# Fitting a minibinder to a DUF6898 protein

How do you cover an oily patch without stranding the charges around it? This site, on a DUF6898 domain-containing protein from a Rhodospirillaceae bacterium, combines hydrophobic side chains on strands and a helix with nearby lysines and glutamates. Our 94-residue minibinder meets it mainly with a β-sheet.

Target sequence: MARNTRPGRGSQRGSGASYLVEFQVIGASVKVSAIDPVSLLEVSIVGPASASEAELSRLAVRKLEYMLRKKAAPPDTRPGIKV

Starting binder: GRRREAFLRRIAREARRLFRADVRDLRPVDEPVIERLRDEDGYTILVYRQRVVVDGEPATLHVIYEVDDNTANAFLVYPDGSLKAAEIDVAELQ

In silico complex, binder last:
Amino acid sequence: MARNTRPGRGSQRGSGASYLVEFQVIGASVKVSAIDPVSLLEVSIVGPASASEAELSRLAVRKLEYMLRKKAAPPDTRPGIKV
Amino acid sequence: GRRREAFLRRIAREARRLFRADVRDLRPVDEPVIERLRDEDGYTILVYRQRVVVDGEPATLHVIYEVDDNTANAFLVYPDGSLKAAEIDVAELQ
């Protein structure tokens, strides 16, 4: 029987990325965590439980990707280039 | 407390202002409900929830303030679960 791999259950893979997305229900809210298993960068958002999982996952992943891009911004050096 | 609720109401006013820039009309239809929640790490979350009508469509305005992180997000959630979201710059409101 094929395993259901919907957003909000353990590990989730998207095209070109492999992030962990988890949901924690807190009353009428849900905490959505997105984690990059390579860098261990983790972000979360808290959103309404009535919103679709796909929408909440998209927001959490978008926040994670923004933070990854900011972390990956090069320091003011280019190793191997003339010093 | 009463200070945190007052601040949450200010955040909600800002959220309505932001969403109104993106729609023609946003009108509350009931009194808001305010809840205080704690996540499993012990962080405090304040929730403002209010039914609204947006351009003739029913929706729910959620404003969620994560107190310990000093971050706030607002959502218009429609009956099918679709949403519009906005991050609120709470530092600007303080």

Nothing here is measured: all structures and binding effects are computed predictions. Each candidate makes substitutions in the template, the best binder so far, and is compared with it.

## Candidate 1: E40R and L83F

The binder's loop residue Glu40 hydrogen-bonds to the target's Gln24, while Leu83, on strand 6, rests against the target's helical Glu55 and Leu59. The double variant is predicted to bind better, and becomes the template.

Arg40 holds Gln24 through a backbone hydrogen bond, and Phe83 covers the target's Ala51, Glu55 and Leu56. The broad ring may suit this surface, though either substitution could be responsible.

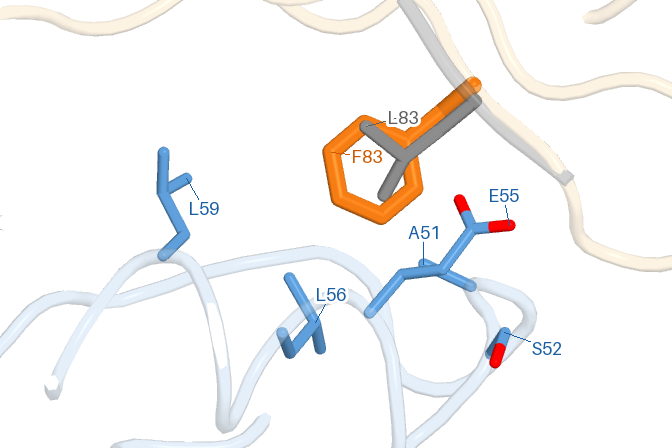
L83F near the target's Ala51, Glu55, Leu56 and Leu59, with the old side chain gray, the new one orange and target residues blue. Dashes in these pictures mark polar contacts in a single prediction; the discussion ignores those that don't recur across predictions.

## Candidate 2: L37Y and F83L

Leu37, on binder strand 2, touches the target's Ile26, and Phe83 covers its Ala51, Glu55 and Leu56. This variant is expected to bind far more weakly than the template.

Tyr37 adds the target's Gly27, while Leu83 falls back to Glu55 and Leu59. Either crowding at 37 or losing the ring at 83 could contribute.

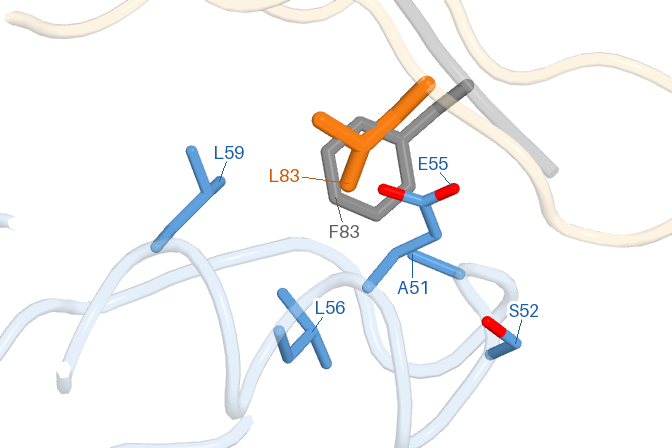
F83L beside the target's Ala51, Glu55, Leu56 and Leu59.

## Candidate 3: H62Y

His62, on binder strand 4, leans on the target's Pro48. H62Y brings a predicted loss in affinity.

Tyrosine keeps that contact and adds a hydrogen bond to the target's Ser50, so the contacts don't explain the loss.

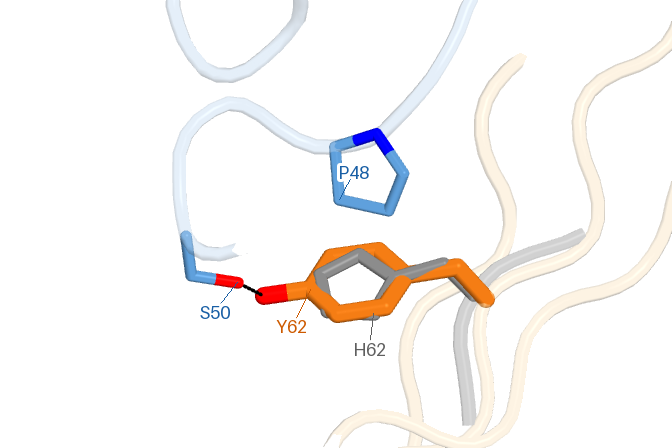
H62Y with the target's Pro48 and Ser50.

## Candidate 4: E66V and F75Y

Glu66, on binder strand 4, touches the target's Val46, and Phe75, on strand 5, meets its Gly47, Pro48 and Leu56. With both substitutions, the binder is expected to track the template closely, so neither is kept.

Val66 still touches Val46. Tyr75 hydrogen-bonds to Val46's backbone but leaves Leu56, perhaps an even trade.

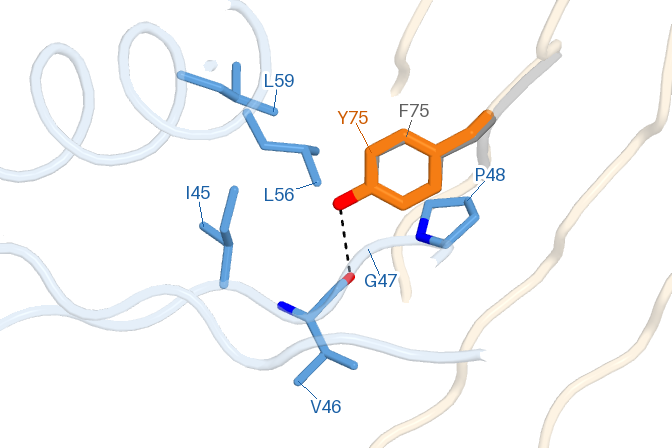
F75Y among the target's Val46, Gly47, Pro48 and Leu56.

## Candidate 5: V77I

Val77, on binder strand 5, sits against the target's Pro48 and Ala51. For V77I the computed verdict is neutral, and valine stays.

Isoleucine touches the same residues, suggesting that its extra carbon finds little more to bury.

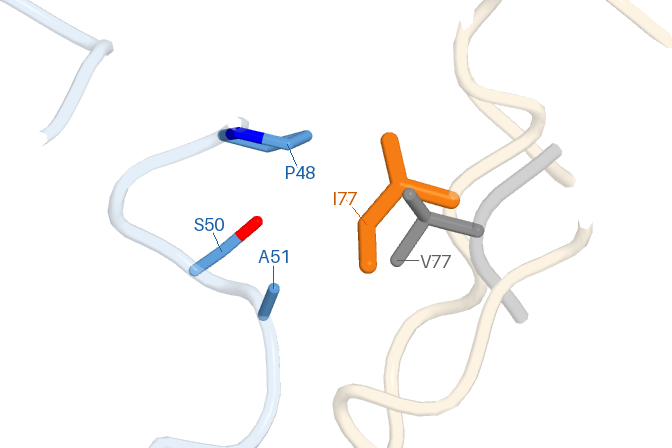
V77I next to the target's Pro48 and Ala51.

## Candidate 6: F83A

The binder's Phe83 lies across the target's Ala51, Glu55 and Leu56. The F83A variant is predicted to bind worse.

Alanine only grazes Ala51 and Glu55. This lone substitution suggests that the ring supplies useful packing against the helix.

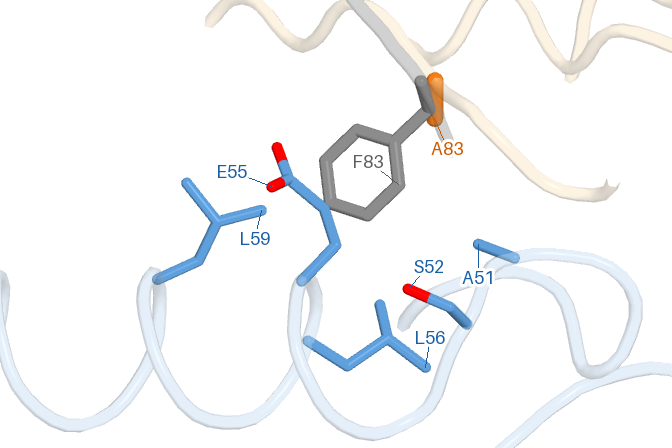
F83A facing the target's Ala51, Glu55 and Leu56.

## Candidate 7: R40Y and F83Y

The binder's Arg40 holds the target's Gln24, and Phe83 contacts its Ala51, Glu55 and Leu56. The variant is expected to show much weaker binding.

No reliable pose emerges, leaving no contacts to interpret and no way to divide the blame.

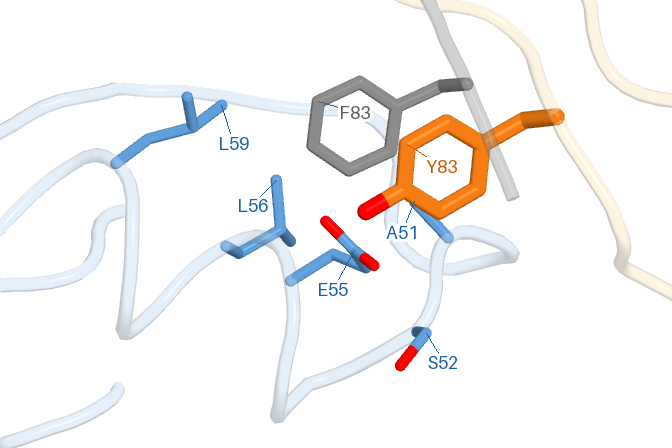
F83Y with the target's Ala51, Glu55, Leu56 and Leu59.

## Candidate 8: D39N and R40W

Asp39, on binder strand 2, touches the target's Ile26 and forms a salt bridge with its Lys31, while Arg40 engages its Gln24. Together, the substitutions give a modelled loss in affinity.

Neutral Asn39 keeps Ile26 but loses the salt bridge, and Trp40 merely brushes Gln24 and Ile26. Both lost polar interactions may matter.

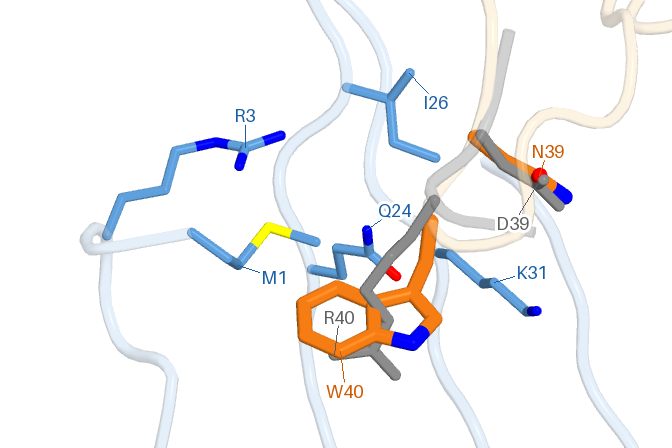
R40W and D39N near the target's Gln24, Ile26 and Lys31.

## Candidate 9: D39I

Here the binder's Asp39, partner of the target's Ile26 and Lys31, changes alone. With D39I, the binder is predicted to underperform the template badly.

Isoleucine touches Ile26 but cannot pair with Lys31, and the binder's Arg40 loses its hydrogen bond to Gln24. Negative charge seems more valuable here than hydrophobic bulk.

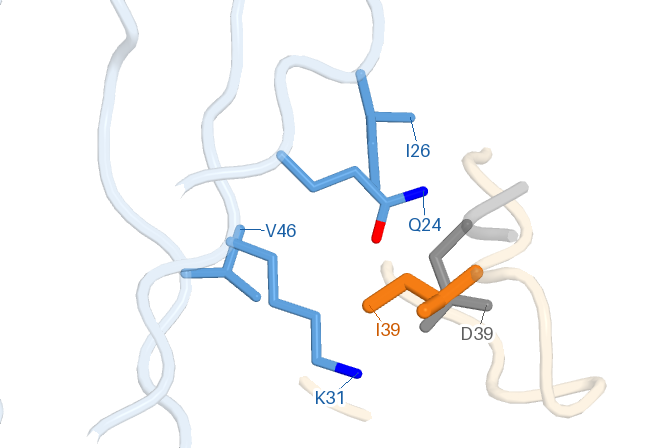
D39I beside the target's Gln24, Ile26 and Lys31.

## Candidate 10: I64V

Ile64, on binder strand 4, spans the target's Val46, Gly47 and Pro48. The predicted verdict on I64V is favorable, making this the template.

Valine touches only Val46, but salt bridges appear from the binder's Arg40 to the target's Glu22 and from its Asp41 to Lys31. The benefit may be indirect, arising as the binder settles differently.

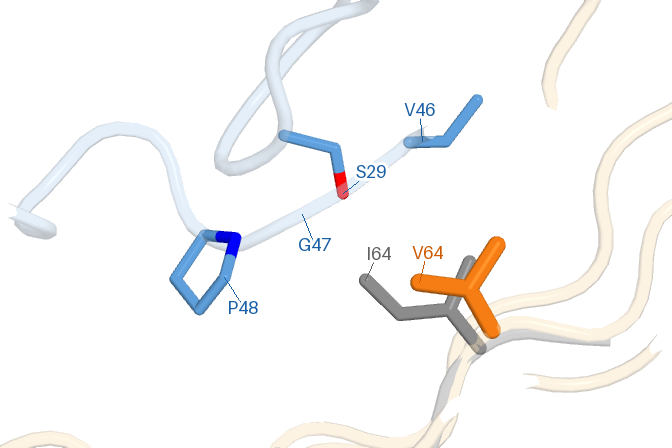
I64V over the target's Val46, Gly47 and Pro48.

## Candidate 11: R49W

Arg49, on binder strand 3, touches the target's Ala28. The R49W variant is predicted to bind about equally well, and is set aside.

Tryptophan also rests on Ala28, whose tiny side chain presumably offers a large ring little extra surface.

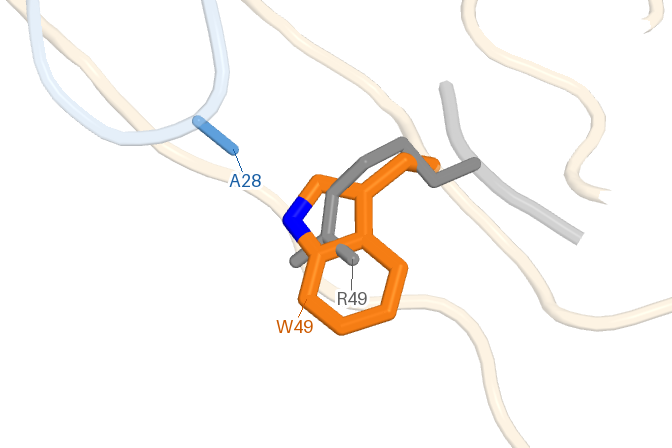
R49W next to the target's Ala28.

## Candidate 12: V64Y

The binder's Val64 contacts just the target's Val46. The V64Y variant is expected to bind more strongly, and it takes over as template.

Tyrosine spans Val46, Gly47 and Pro48, where glycine's lack of a side chain plausibly accommodates a flat ring. The binder's Glu66 also gains a salt bridge to the target's Lys31 and a hydrogen bond to its Ser44, and the binder's Asn73 meets the target's Ile45, although Asp41 releases Lys31.

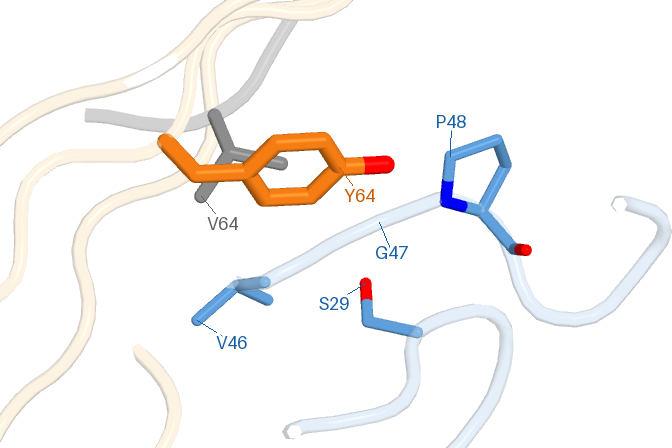
V64Y over the target's Val46, Gly47 and Pro48.

## Candidate 13: H62F

The binder's His62 now only skims the target's Pro48. H62F produces a large computed loss in affinity.

Phenylalanine presses against Pro48, the pose shifts, and the binder's Glu66 loses the target's Lys31, Ser44 and Val46. Given the tyrosine result too, a six-membered ring may fit poorly here.

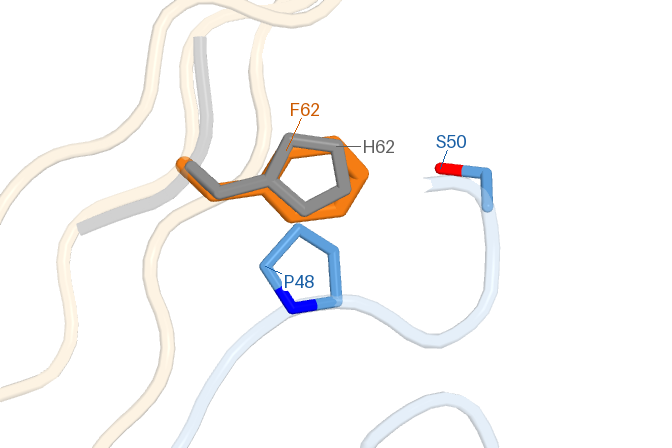
H62F near the target's Pro48 and Ser50, with the old binder laid onto the new pose.

## Candidate 14: D69N

Asp69, in a binder loop, makes glancing contact with the target's Ser44. With D69N, predicted binding stays level with the template, which is retained.

Asparagine hydrogen-bonds to Ser44, but such a bond may do little more than replace one with water.

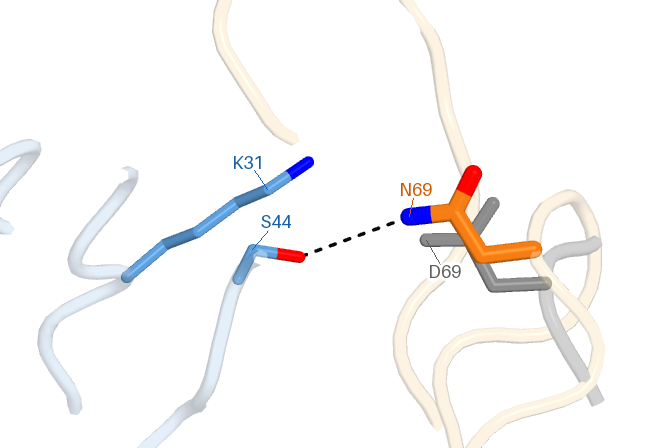
D69N with the target's Lys31 and Ser44.

## Candidate 15: E5R and Y64I

Glu5, in the binder's first helix, has no lasting target contact, while Tyr64 covers the target's Val46, Gly47 and Pro48. The modelled verdict is unfavorable.

Arg5 likewise finds no steady partner. Ile64 touches the same residues as tyrosine, but the binder's Glu66 loses the target's Lys31 and Ser44. Position 64 is the likelier cause, though it isn't isolated.

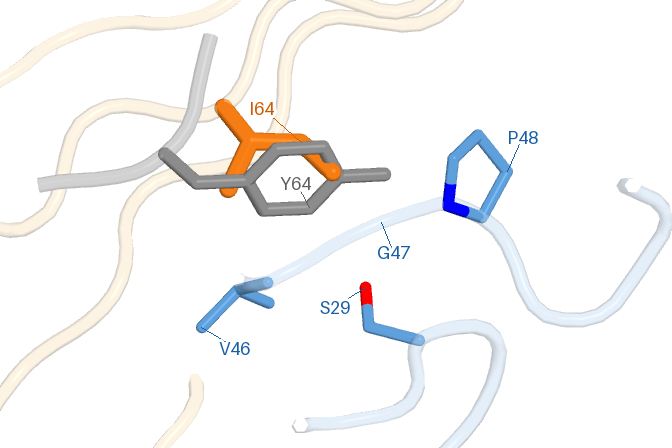
Y64I against the target's Val46, Gly47 and Pro48.

## Candidate 16: L37S and F75Y

The binder's Leu37 rests on the target's Ile26, and Phe75 contacts its Gly47, Pro48, Leu56 and Leu59. This variant is predicted to bind far worse.

Small, polar Ser37 hardly reaches Ile26. Tyr75 again trades Leu56 for the target's Val46, and the binder's Glu66 loses its polar partners. F75Y was tolerated in candidate 4, which casts suspicion on L37S, but the background differs.

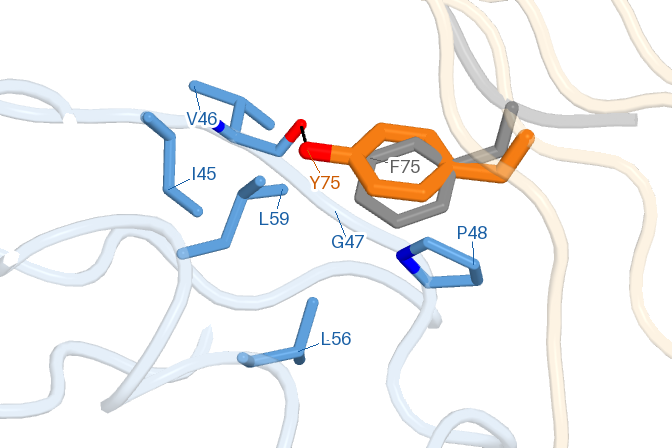
F75Y amid the target's Val46, Gly47, Pro48, Leu56 and Leu59.

## Candidate 17: F75M

The binder's Phe75 bridges the target's Gly47 and Pro48 and its helical Leu56 and Leu59. The F75M variant is expected to bind on par with the template, and is not carried forward.

Methionine keeps only Gly47 and Leu56, while the binder's Thr71 gains a hydrogen bond to the target's Lys63. A flexible hydrophobic chain seems adequate here.

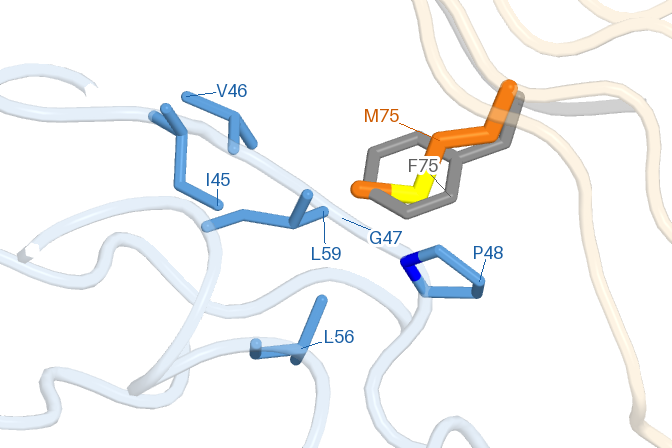
F75M among the target's Gly47, Pro48, Leu56 and Leu59.

## Candidate 18: Y64F

The binder's Tyr64 lies along the target's Val46, Gly47 and Pro48. Removing its hydroxyl brings a steep predicted drop in affinity.

Phenylalanine covers the same residues, yet the binder's Glu66 loses its salt bridge to Lys31, Asn73 its hydrogen bond to Val46's backbone, and Glu87 its contact with the target's Lys63. The hydroxyl may help position the binder, though it shows no target hydrogen bond of its own.

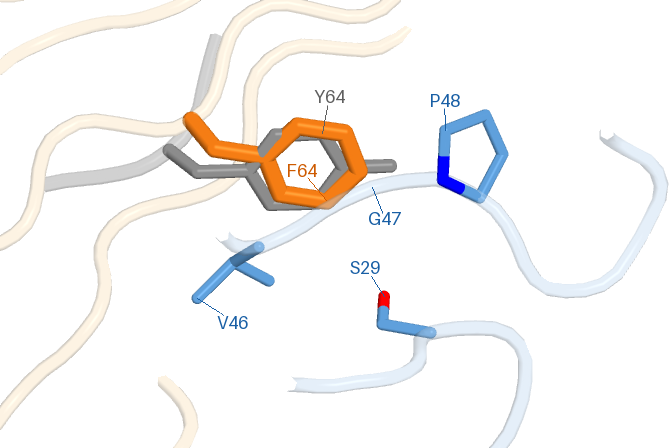
Y64F along the target's Val46, Gly47 and Pro48.

## Candidate 19: Y64E and F83Y

The binder's Tyr64 covers the target's Val46, Gly47 and Pro48, and Phe83 now meets its Ala51, Glu55 and Leu59. With both substitutions, the binder is expected to fall far short of the template.

No trustworthy pose is found. Burying glutamate against a nonpolar patch could be costly, but F83Y also appeared in candidate 7, so neither can be singled out.

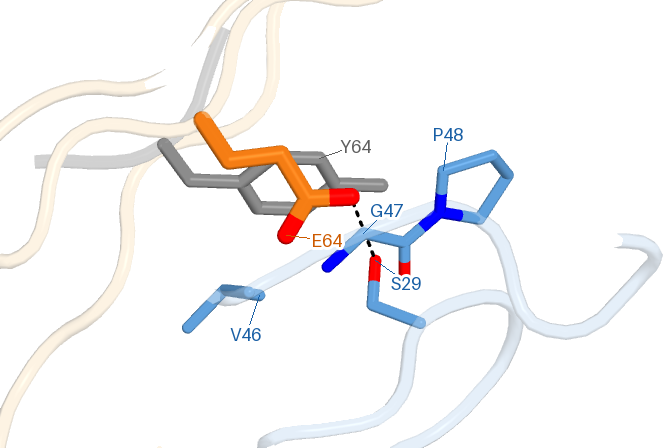
Y64E with the target's Val46, Gly47 and Pro48.

## What this target wants

The best design is candidate 12, carrying E40R, I64Y and L83F. It has a confidently modelled interface and is predicted to bind far better than the starting binder.

Final binder: GRRREAFLRRIAREARRLFRADVRDLRPVDEPVIERLRDRDGYTILVYRQRVVVDGEPATLHVYYEVDDNTANAFLVYPDGSFKAAEIDVAELQ

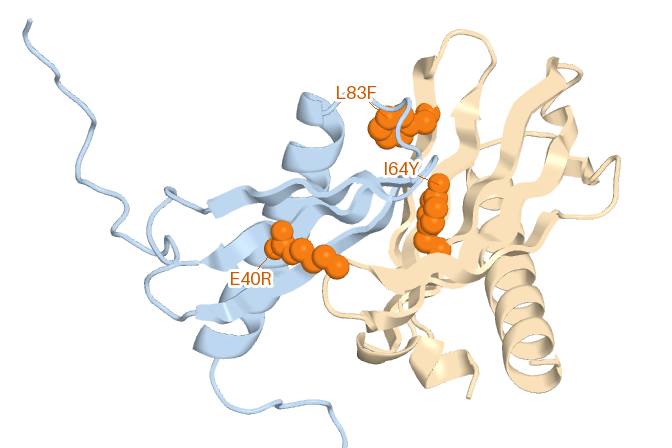
The final complex, with the target pale blue, the binder pale orange and side chains that differ from the start as orange spheres.

The predictions favor a largely hydrophobic center: tyrosine specifically at binder position 64, over the target's Val46, Gly47 and Pro48; phenylalanine or methionine at 75; and phenylalanine at 83, against the helix. Leu37, on the target's Ile26, looks worth keeping, though it was never changed alone.

Around that center, they favor complementary charges: the binder's Asp39 and Glu66 with the target's Lys31, Arg40 with its Glu22, and Glu87 with its Lys63. The evidence is most direct for Asp39.

They argue against removing the charge at 39, shrinking 83 to alanine, or replacing His62 with phenylalanine or tyrosine. Candidates with an aromatic at 40 or tyrosine at 83 also fare poorly, though always alongside another substitution.